Notes on a minibinder for 6,7-dimethyl-8-ribityllumazine synthase

The target is 6,7-dimethyl-8-ribityllumazine synthase from Parvularculaceae, and the binder is a 71-residue minibinder.

Target sequence: MRSDALQQADDGAHDGHGLRVAVVQTRWNEEIIAMLRDACLATLREQGVKKIDTLTIPGAYEFPLTCQALGQSGKYDAVIAIGCVIRGDTPHFDYVAGEAARGITDAALATGVPVIFGVLTVNTHEQAESRANPVKDNKGREFALAAIEMANLITTIKEA

Starting binder sequence: VSEEEEERRRRELLREAERDVDRYAKRRIEAAGGKGELAEKWKKMAAKYKSDAKDADPEQLARFLRFLRAN

The two are predicted to dock like this:
Amino acid sequence: MRSDALQQADDGAHDGHGLRVAVVQTRWNEEIIAMLRDACLATLREQGVKKIDTLTIPGAYEFPLTCQALGQSGKYDAVIAIGCVIRGDTPHFDYVAGEAARGITDAALATGVPVIFGVLTVNTHEQAESRANPVKDNKGREFALAAIEMANLITTIKEA
Amino acid sequence: VSEEEEERRRRELLREAERDVDRYAKRRIEAAGGKGELAEKWKKMAAKYKSDAKDADPEQLARFLRFLRAN
């Protein structure tokens, strides 16, 4: 389902020129991650982002440290955390999803750099596929647009 | 612009998307080693992409084509 916010043409909210973005992905559910990542990268490039660094981590547990290190490096205007946690793939689903979300929030607050929570937390592989599918929900595109919007918003706030 | 012209445009975009899905999936399958569980998942995903694209409107198809060609 499209959001009007994603289609707005009223400013440079999604203008990515001059932005530096890090994209961190997990290895679990490789085909889902590839769909999210590919849509995210395509969208970042479409919006003018030239500096895009990609990193791969073992799993969602590694997001907090990685995102905080990226935010503290001073090299990025936004970080996008791409992952997929499906209930039933891990006996610790609620714990993994919750710790990733908390850690990503902590990293953003500790560093002042937006960290986009691009981690699918779903009950089934079919739900994950539908969200990642570029013909359907295309969430990877939404993650990229959110990163650009937040990077621009935080810059505007700091310069006010 | 008639409904017939809109449907003709949609069908042409759909044909392009179906060809590009095959190209995209081939790259993913080769990257997975050509066989094995991940390669089979990409084969199934390619079939699903084509099935889902049949219901997509022209704007969705154009965006999907950009995704396929960027990857």
């Amino acid at each position: 389902m499209r959001s009007d916010a994603l289609q707005q043409a009223d400013d440079g909210a999604h203008d990515g020129h001059g932005l530096r973005v890090a994209v961190v992905q997990t290895r679990w559910n490789e085909e889902i991650i590839a769909m999210l990542r590919d849509a995210c990268l395509a969208t970042l490039r479409e919006q003018g982002v030239k500096k895009i660094d990609t990193l791969t981590i073992p799993g969602a547990y590694e997001f907090p440290l990685t995102c905080q290190a990226l935010g503290q490096s001073g090299k990025y205007d936004a970080v996008i955390a791409i992952g997929c946690v499906i209930r039933g793939d891990t006996p610790h689903f609620d714990y993994v999803a919750g710790e990733a979300a908390r850690g990503i929030t902590d990293a953003a607050l500790a560093t002042g750099v937006p960290v986009i929570f691009g981690v699918l937390t779903v009950n089934t592989h079919e739900q994950a596929e539908s969200r990642a599918n570029p013909v359907k929900d295309n969430k990877g595109r939404e993650f990229a647009l959110a990163a650009i919007e937040m990077a621009n918003l935080i810059t505007t706030i700091k310069e006010a | 612009v008639s409904e017939e012209e809109e449907e003709r445009r949609r069908r042409e975009l759909l044909r392009e998307a179906e060809r590009d899905v095959d190209r995209y999936a081939k790259r993913r399958i080769e990257a997975a080693g050509g066989k094995g569980e991940l390669a089979e998942k990409w084969k199934k995903m390619a079939a699903k992409y084509k099935s889902d694209a049949k219901d997509a409107d022209p704007e969705q198809l154009a965006r999907f084509l950009r995704f396929l060609r960027a990857n």

The structures and the outcomes described here are all computed, judged from predicted models of the binding interface, and none has been measured.

The first variant carries two substitutions in the binder's third helix, F64→I/F67→K. Together they are predicted to be strongly damaging, so the starting design remains the best design so far. In that design F64 lies against target P134 and V135, while F67 covers target D38, A39 and P134. With both rings gone, the model no longer places the binder with confidence. A likely reason is the loss of aromatic surface from a greasy patch, but the pair alone cannot say which substitution matters more.

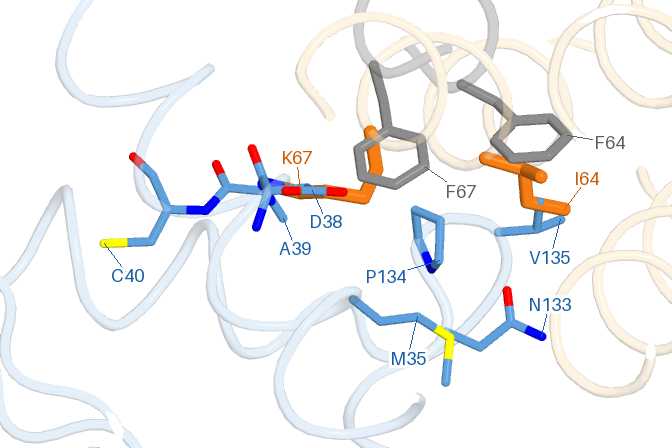
F64→I and F67→K in the binder, old side chains gray and new ones orange, laid onto the earlier design's pose near target D38, A39, P134 and V135 in blue. Each close-up shows one of several predicted models, with close polar atoms joined by dashes; the discussion ignores those that don't recur across predictions.

The next variant makes only one of those changes, F64→I. It scores below the best design so far, which is kept, though the drop is smaller than for the pair. Isoleucine is still greasy, yet the contacts of F64 with target P134 and V135 are not confidently recovered. This suggests that the size and flatness of the aromatic ring matter here, not just its dislike of water. It also suggests that F67→K added harm of its own in the pair.

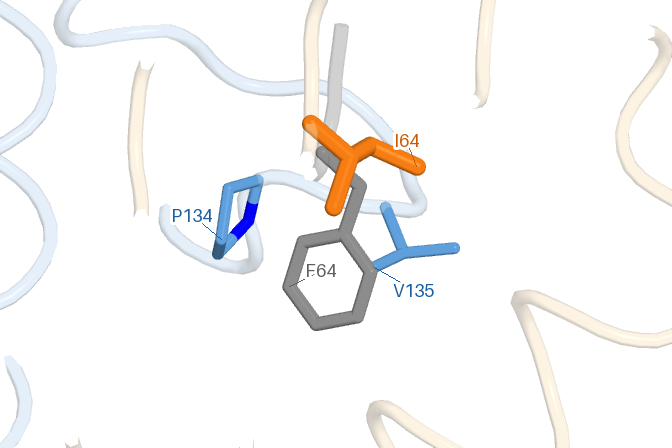
F64→I in the binder, beside target P134 and V135.

On the first helix, Y24→Q is tried next. The variant is predicted to bind more weakly, and it is set aside. Y24 makes a hydrogen bond to target D38. Glutamine is polar and can also form hydrogen bonds, but the model finds no dependable position for the binder once the tyrosine is replaced. Perhaps the aromatic ring contributes something that a smaller polar chain cannot.

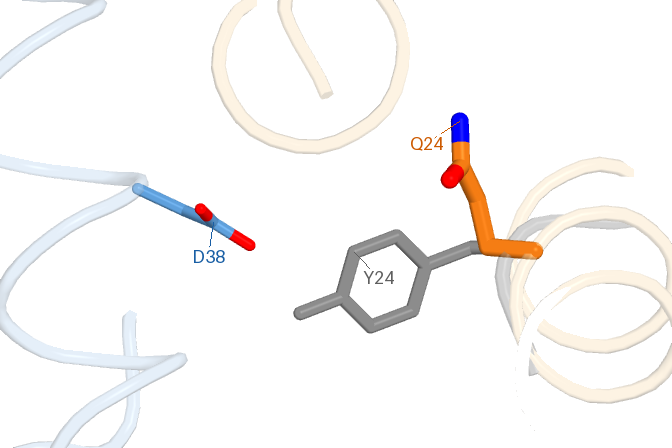
Y24→Q in the binder, laid onto the earlier design's pose, with target D38.

The substitution D52→P falls on the second helix. It is predicted to be deleterious, and the best design so far does not change. D52 does several jobs: it forms a salt bridge with target K136, hydrogen bonds to target N133, and rests against target V135 and K136. It also sits near target E129, a like charge. Proline has no charge to offer K136 and tends to disrupt helices, so either effect could explain why the binding pose becomes uncertain.

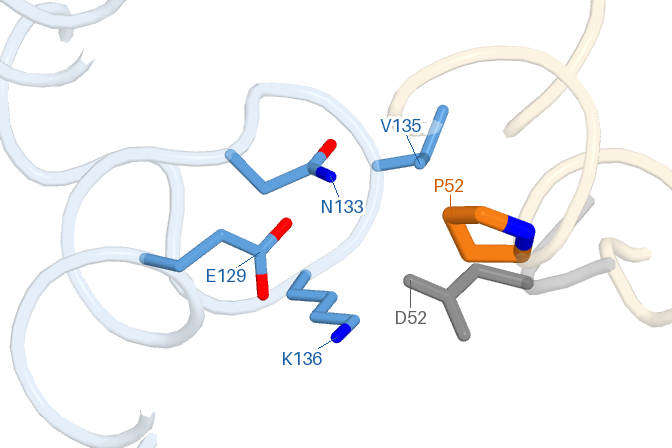
D52→P in the binder, with target E129, N133, V135 and K136.

Nearby on the same helix, K48→R swaps one positive side chain for another. Predicted binding is essentially unchanged, and the variant is not carried forward. K48 lies against target E129, and R48 forms a salt bridge with that same residue. The new charge pair brings no visible gain, perhaps because lysine already offers E129 a positive charge.

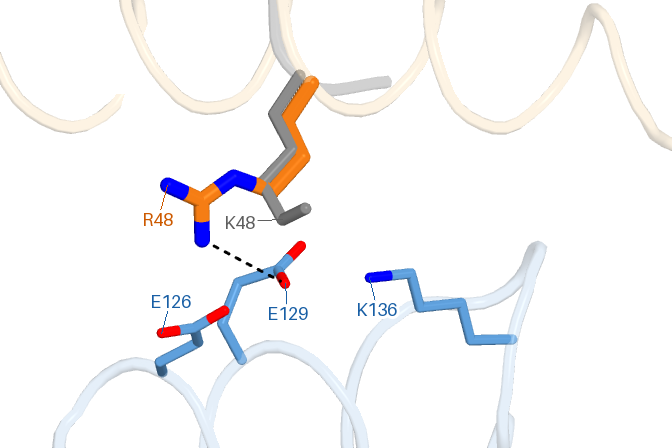
K48→R in the binder, with target E126, E129 and K136.

The variant W42→Y/D52→K changes two positions on the second helix. Predicted binding is reduced, and the earlier design stands. W42 packs against target E31 and A34, and D52 holds the contacts with N133, V135 and K136 already described. Neither set survives in a trustworthy model. Lysine at 52 would place a positive charge near target K136, which is a plausible source of trouble, but the smaller ring at 42 may share the blame.

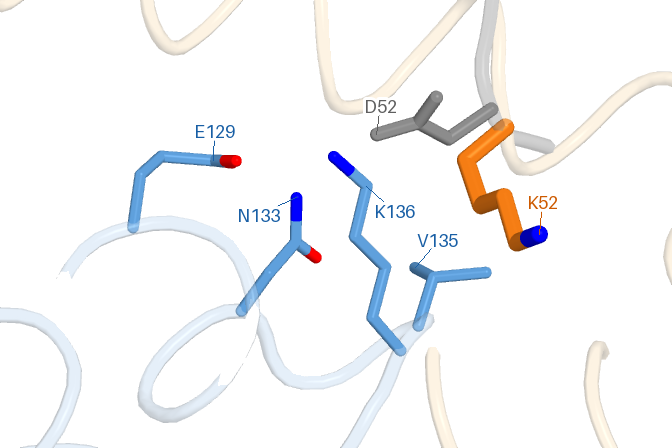
D52→K in the binder, one of the variant's two substitutions, with target E129, N133, V135 and K136.

D57→Y lies in the loop between the second and third helices. It is predicted to be neutral, so the best design so far is retained. Neither D57 nor Y57 makes a steady contact with the target. A large change in side chain, from a small acid to an aromatic ring, probably matters little to binding where there is no partner to meet.

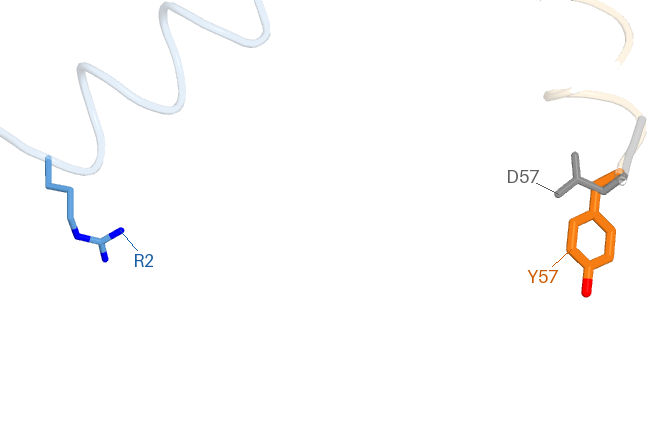
D57→Y in the binder, with target R2, the nearby residue drawn.

The next substitution returns to position 52, this time as D52→L. The variant scores below the best design so far and is dropped. Leucine suits helices better than proline does and could in principle meet target V135, but it cannot pair with target K136 or hydrogen bond to target N133. The interface is again predicted without confidence. As proline, lysine and leucine all lack the negative charge, its loss is the simplest shared explanation.

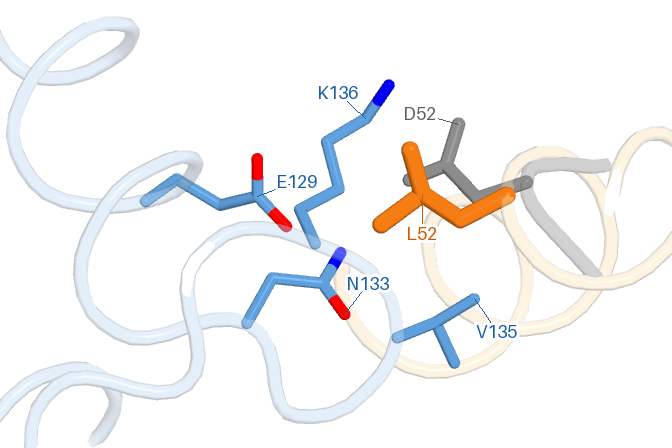
D52→L in the binder, laid onto the earlier design's pose, with target E129, N133, V135 and K136.

In M45→K/F67→W, one substitution falls on the second helix and one on the third. The combination is predicted to be severely damaging, and nothing is carried forward. M45 packs against target M35 and E129, while F67 covers D38, A39 and P134. The model loses its confident hold on both sets of contacts. Lysine may be a poor partner for greasy M35, and tryptophan may be too bulky for the place phenylalanine fills, but the two effects cannot be separated.

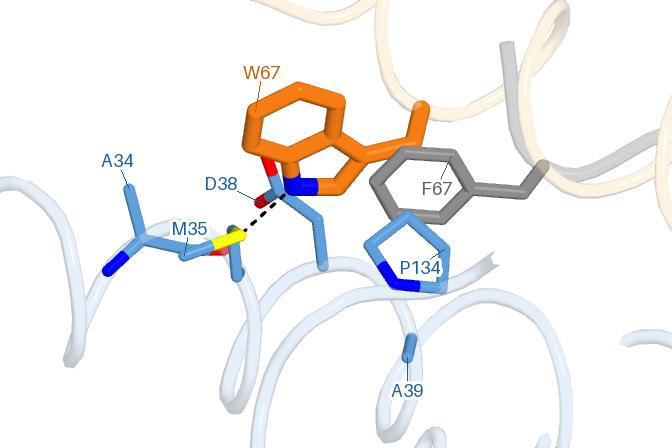
F67→W in the binder, one of the variant's two substitutions, with target A34, M35, D38, A39 and P134.

R63→S trims a long, charged side chain on the third helix. The change is predicted to be tolerated, with no real gain or loss, and the best design so far stays in place. R63 lies along target R141 despite their like charges, and S63 makes no steady contact. Elsewhere, W42 loses its contact with target E31, M45 shifts from E129 to E31, and R66 loses its salt bridge with target E46. Relief from the repulsion may offset these losses.

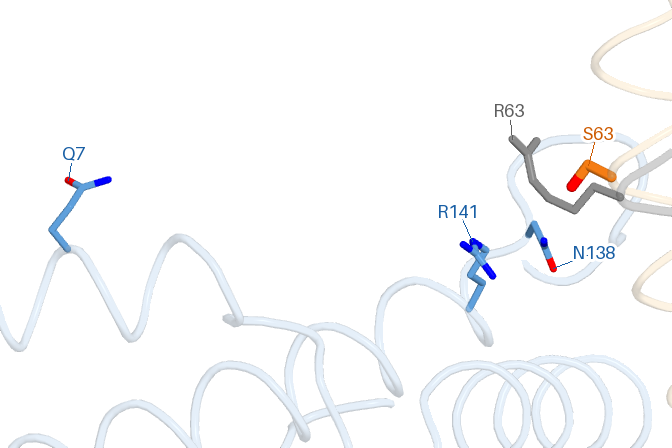
R63→S in the binder, with target Q7, N138 and R141.

At the binder's last residue, N71→Q lengthens the side chain while keeping its chemistry. Predicted binding is improved, and this variant becomes the best design so far. Both N71 and Q71 pack against target D38, so the listed contacts do not account for the gain. The extra reach of glutamine may help, but that is only a guess.

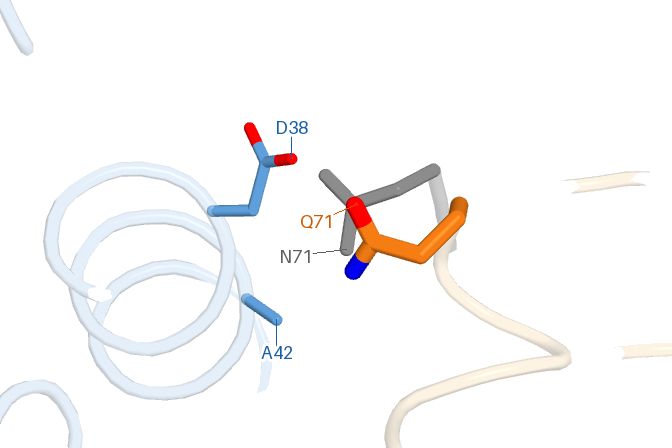
N71→Q in the binder, with target D38 and A42.

With Q71 in place, K41→H is tested on the second helix. It is predicted to be highly deleterious, and the Q71 design is kept. K41 packs against target E31 and forms a salt bridge with it. Histidine is mostly uncharged at neutral pH, so it probably answers this glutamate poorly, and the model no longer gives a dependable interface.

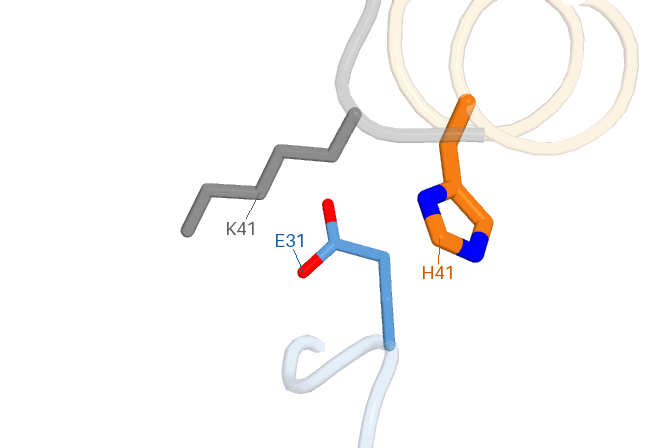
K41→H in the binder, with target E31.

The variant V1→M/A56→V pairs a substitution at the start of the chain with one in the loop after the second helix. The two together are predicted to be beneficial, and both are carried forward. Residue 1 has no steady target contact before or after. Residue 56 only grazes target V135 in both versions. Valine does offer a little more greasy surface to V135, but the contacts do not clearly explain the improvement, and neither substitution can claim it alone.

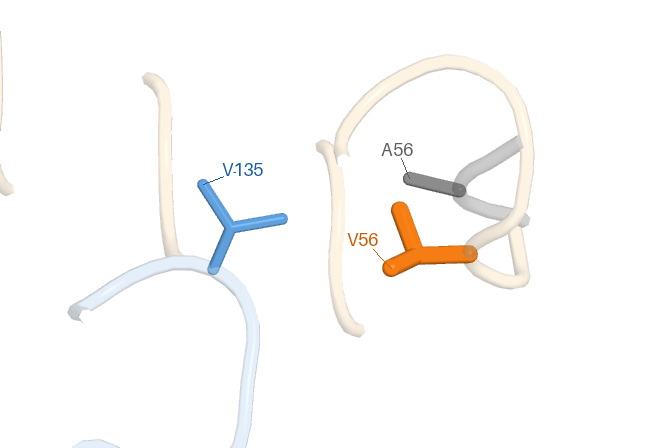
A56→V in the binder, one of the variant's two substitutions, with target V135.

Y49→M replaces an aromatic residue in the middle of the interface. The variant is predicted to bind much more tightly and becomes the best design so far. Y49 packs against target M35, N133 and P134, whereas M49 keeps M35 and P134 but gives up N133. K48 also loses its contact with target E129. The gain therefore comes with fewer listed contacts, not more. A plausible reading is that a flexible, greasy chain suits M35 and P134 better than a rigid ring with a polar end.

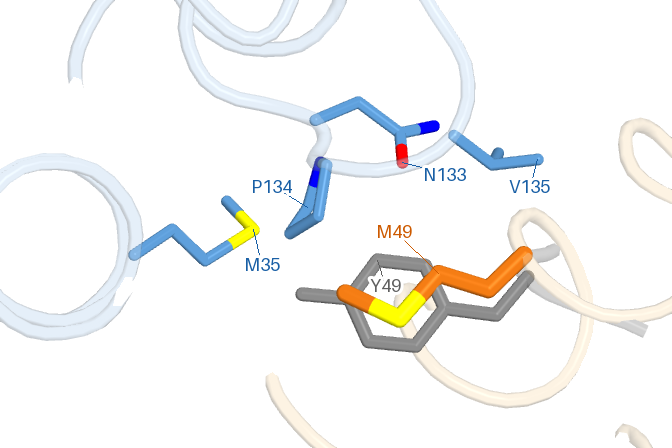
Y49→M in the binder, with target M35, N133, P134 and V135.

L38→I, near the start of the second helix, exchanges two greasy side chains of equal size. It is predicted to be neutral, and L38 is kept. Either residue packs against target E30 and E31. K44 gains a salt bridge with target E129 in this model, yet predicted binding does not rise. The similar bulk and greasiness of the two side chains fit the flat result.

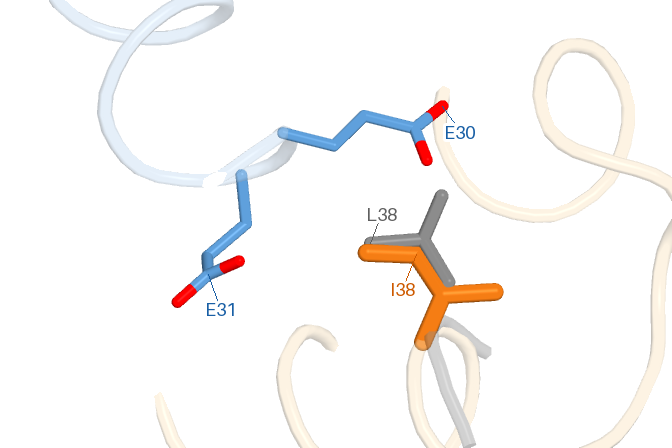
L38→I in the binder, with target E30 and E31.

Finally, R28→H/Q71→Y alters the first helix and the chain's end. Predicted binding is about level with the best design so far, so neither substitution is adopted. R28 forms a salt bridge with target D38 and sits near the like charge of target R37, while H28 hydrogen bonds to D38 instead. Q71 only brushes D38 and A42 in the current design; Y71 packs against D38, and F67 now reaches A42. Small gains and losses may cancel, but the pair hides their separate effects.

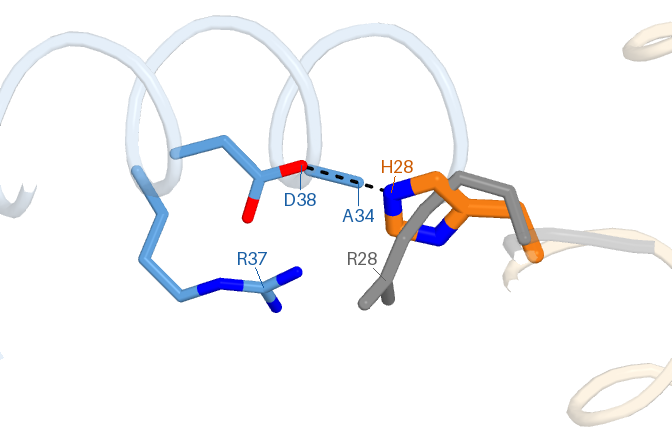
R28→H in the binder, one of the variant's two substitutions, with target A34, R37 and D38.

The overall best is therefore the Y49→M variant, which also carries V1→M, A56→V and N71→Q. It is predicted to bind far more tightly than the starting design.

Final binder sequence: MSEEEEERRRRELLREAERDVDRYAKRRIEAAGGKGELAEKWKKMAAKMKSDAKDVDPEQLARFLRFLRAQ

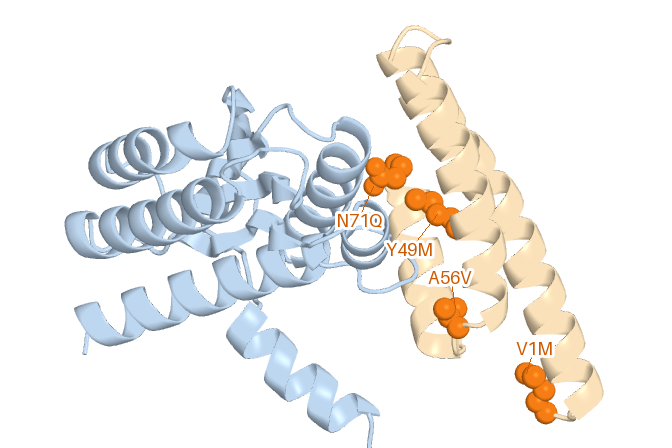
The whole final complex, with the target in pale blue, the binder in pale orange, and the side chains that differ from the start as orange spheres.

What does this target want from a binder? The predictions favor a greasy center with well-matched charges around it. At position 49, methionine against target M35 and P134 is the clearest gain. At 64, phenylalanine is favored over isoleucine against P134 and V135. Phenylalanine at 67 also looks important, though lysine and tryptophan were tried there only alongside other changes. W42 and M45 likewise pack in the core, but neither was tested alone.

Around that core, the charges should answer the target's own. Position 52 favors aspartate, facing K136 and N133; proline and leucine each fail there alone, and lysine fails in a pair. Position 41 favors lysine over histidine opposite E31, and position 24 favors tyrosine over glutamine beside D38. R66 pairs with E46 in the final model, but it was never substituted.

Other positions are more forgiving. Arginine does as well as lysine at 48, isoleucine as well as leucine at 38, and serine as well as arginine at 63, while position 57 accepts tyrosine without effect. Glutamine is favored over asparagine at 71, for reasons the contacts leave open, and the benefit of M1 and V56 is known only for the two together. Above all, the predictions advise against removing the charge at 41 or 52, or giving up the aromatic rings at 24 and 64. They also caution that a new contact, even a salt bridge, does not guarantee better predicted binding.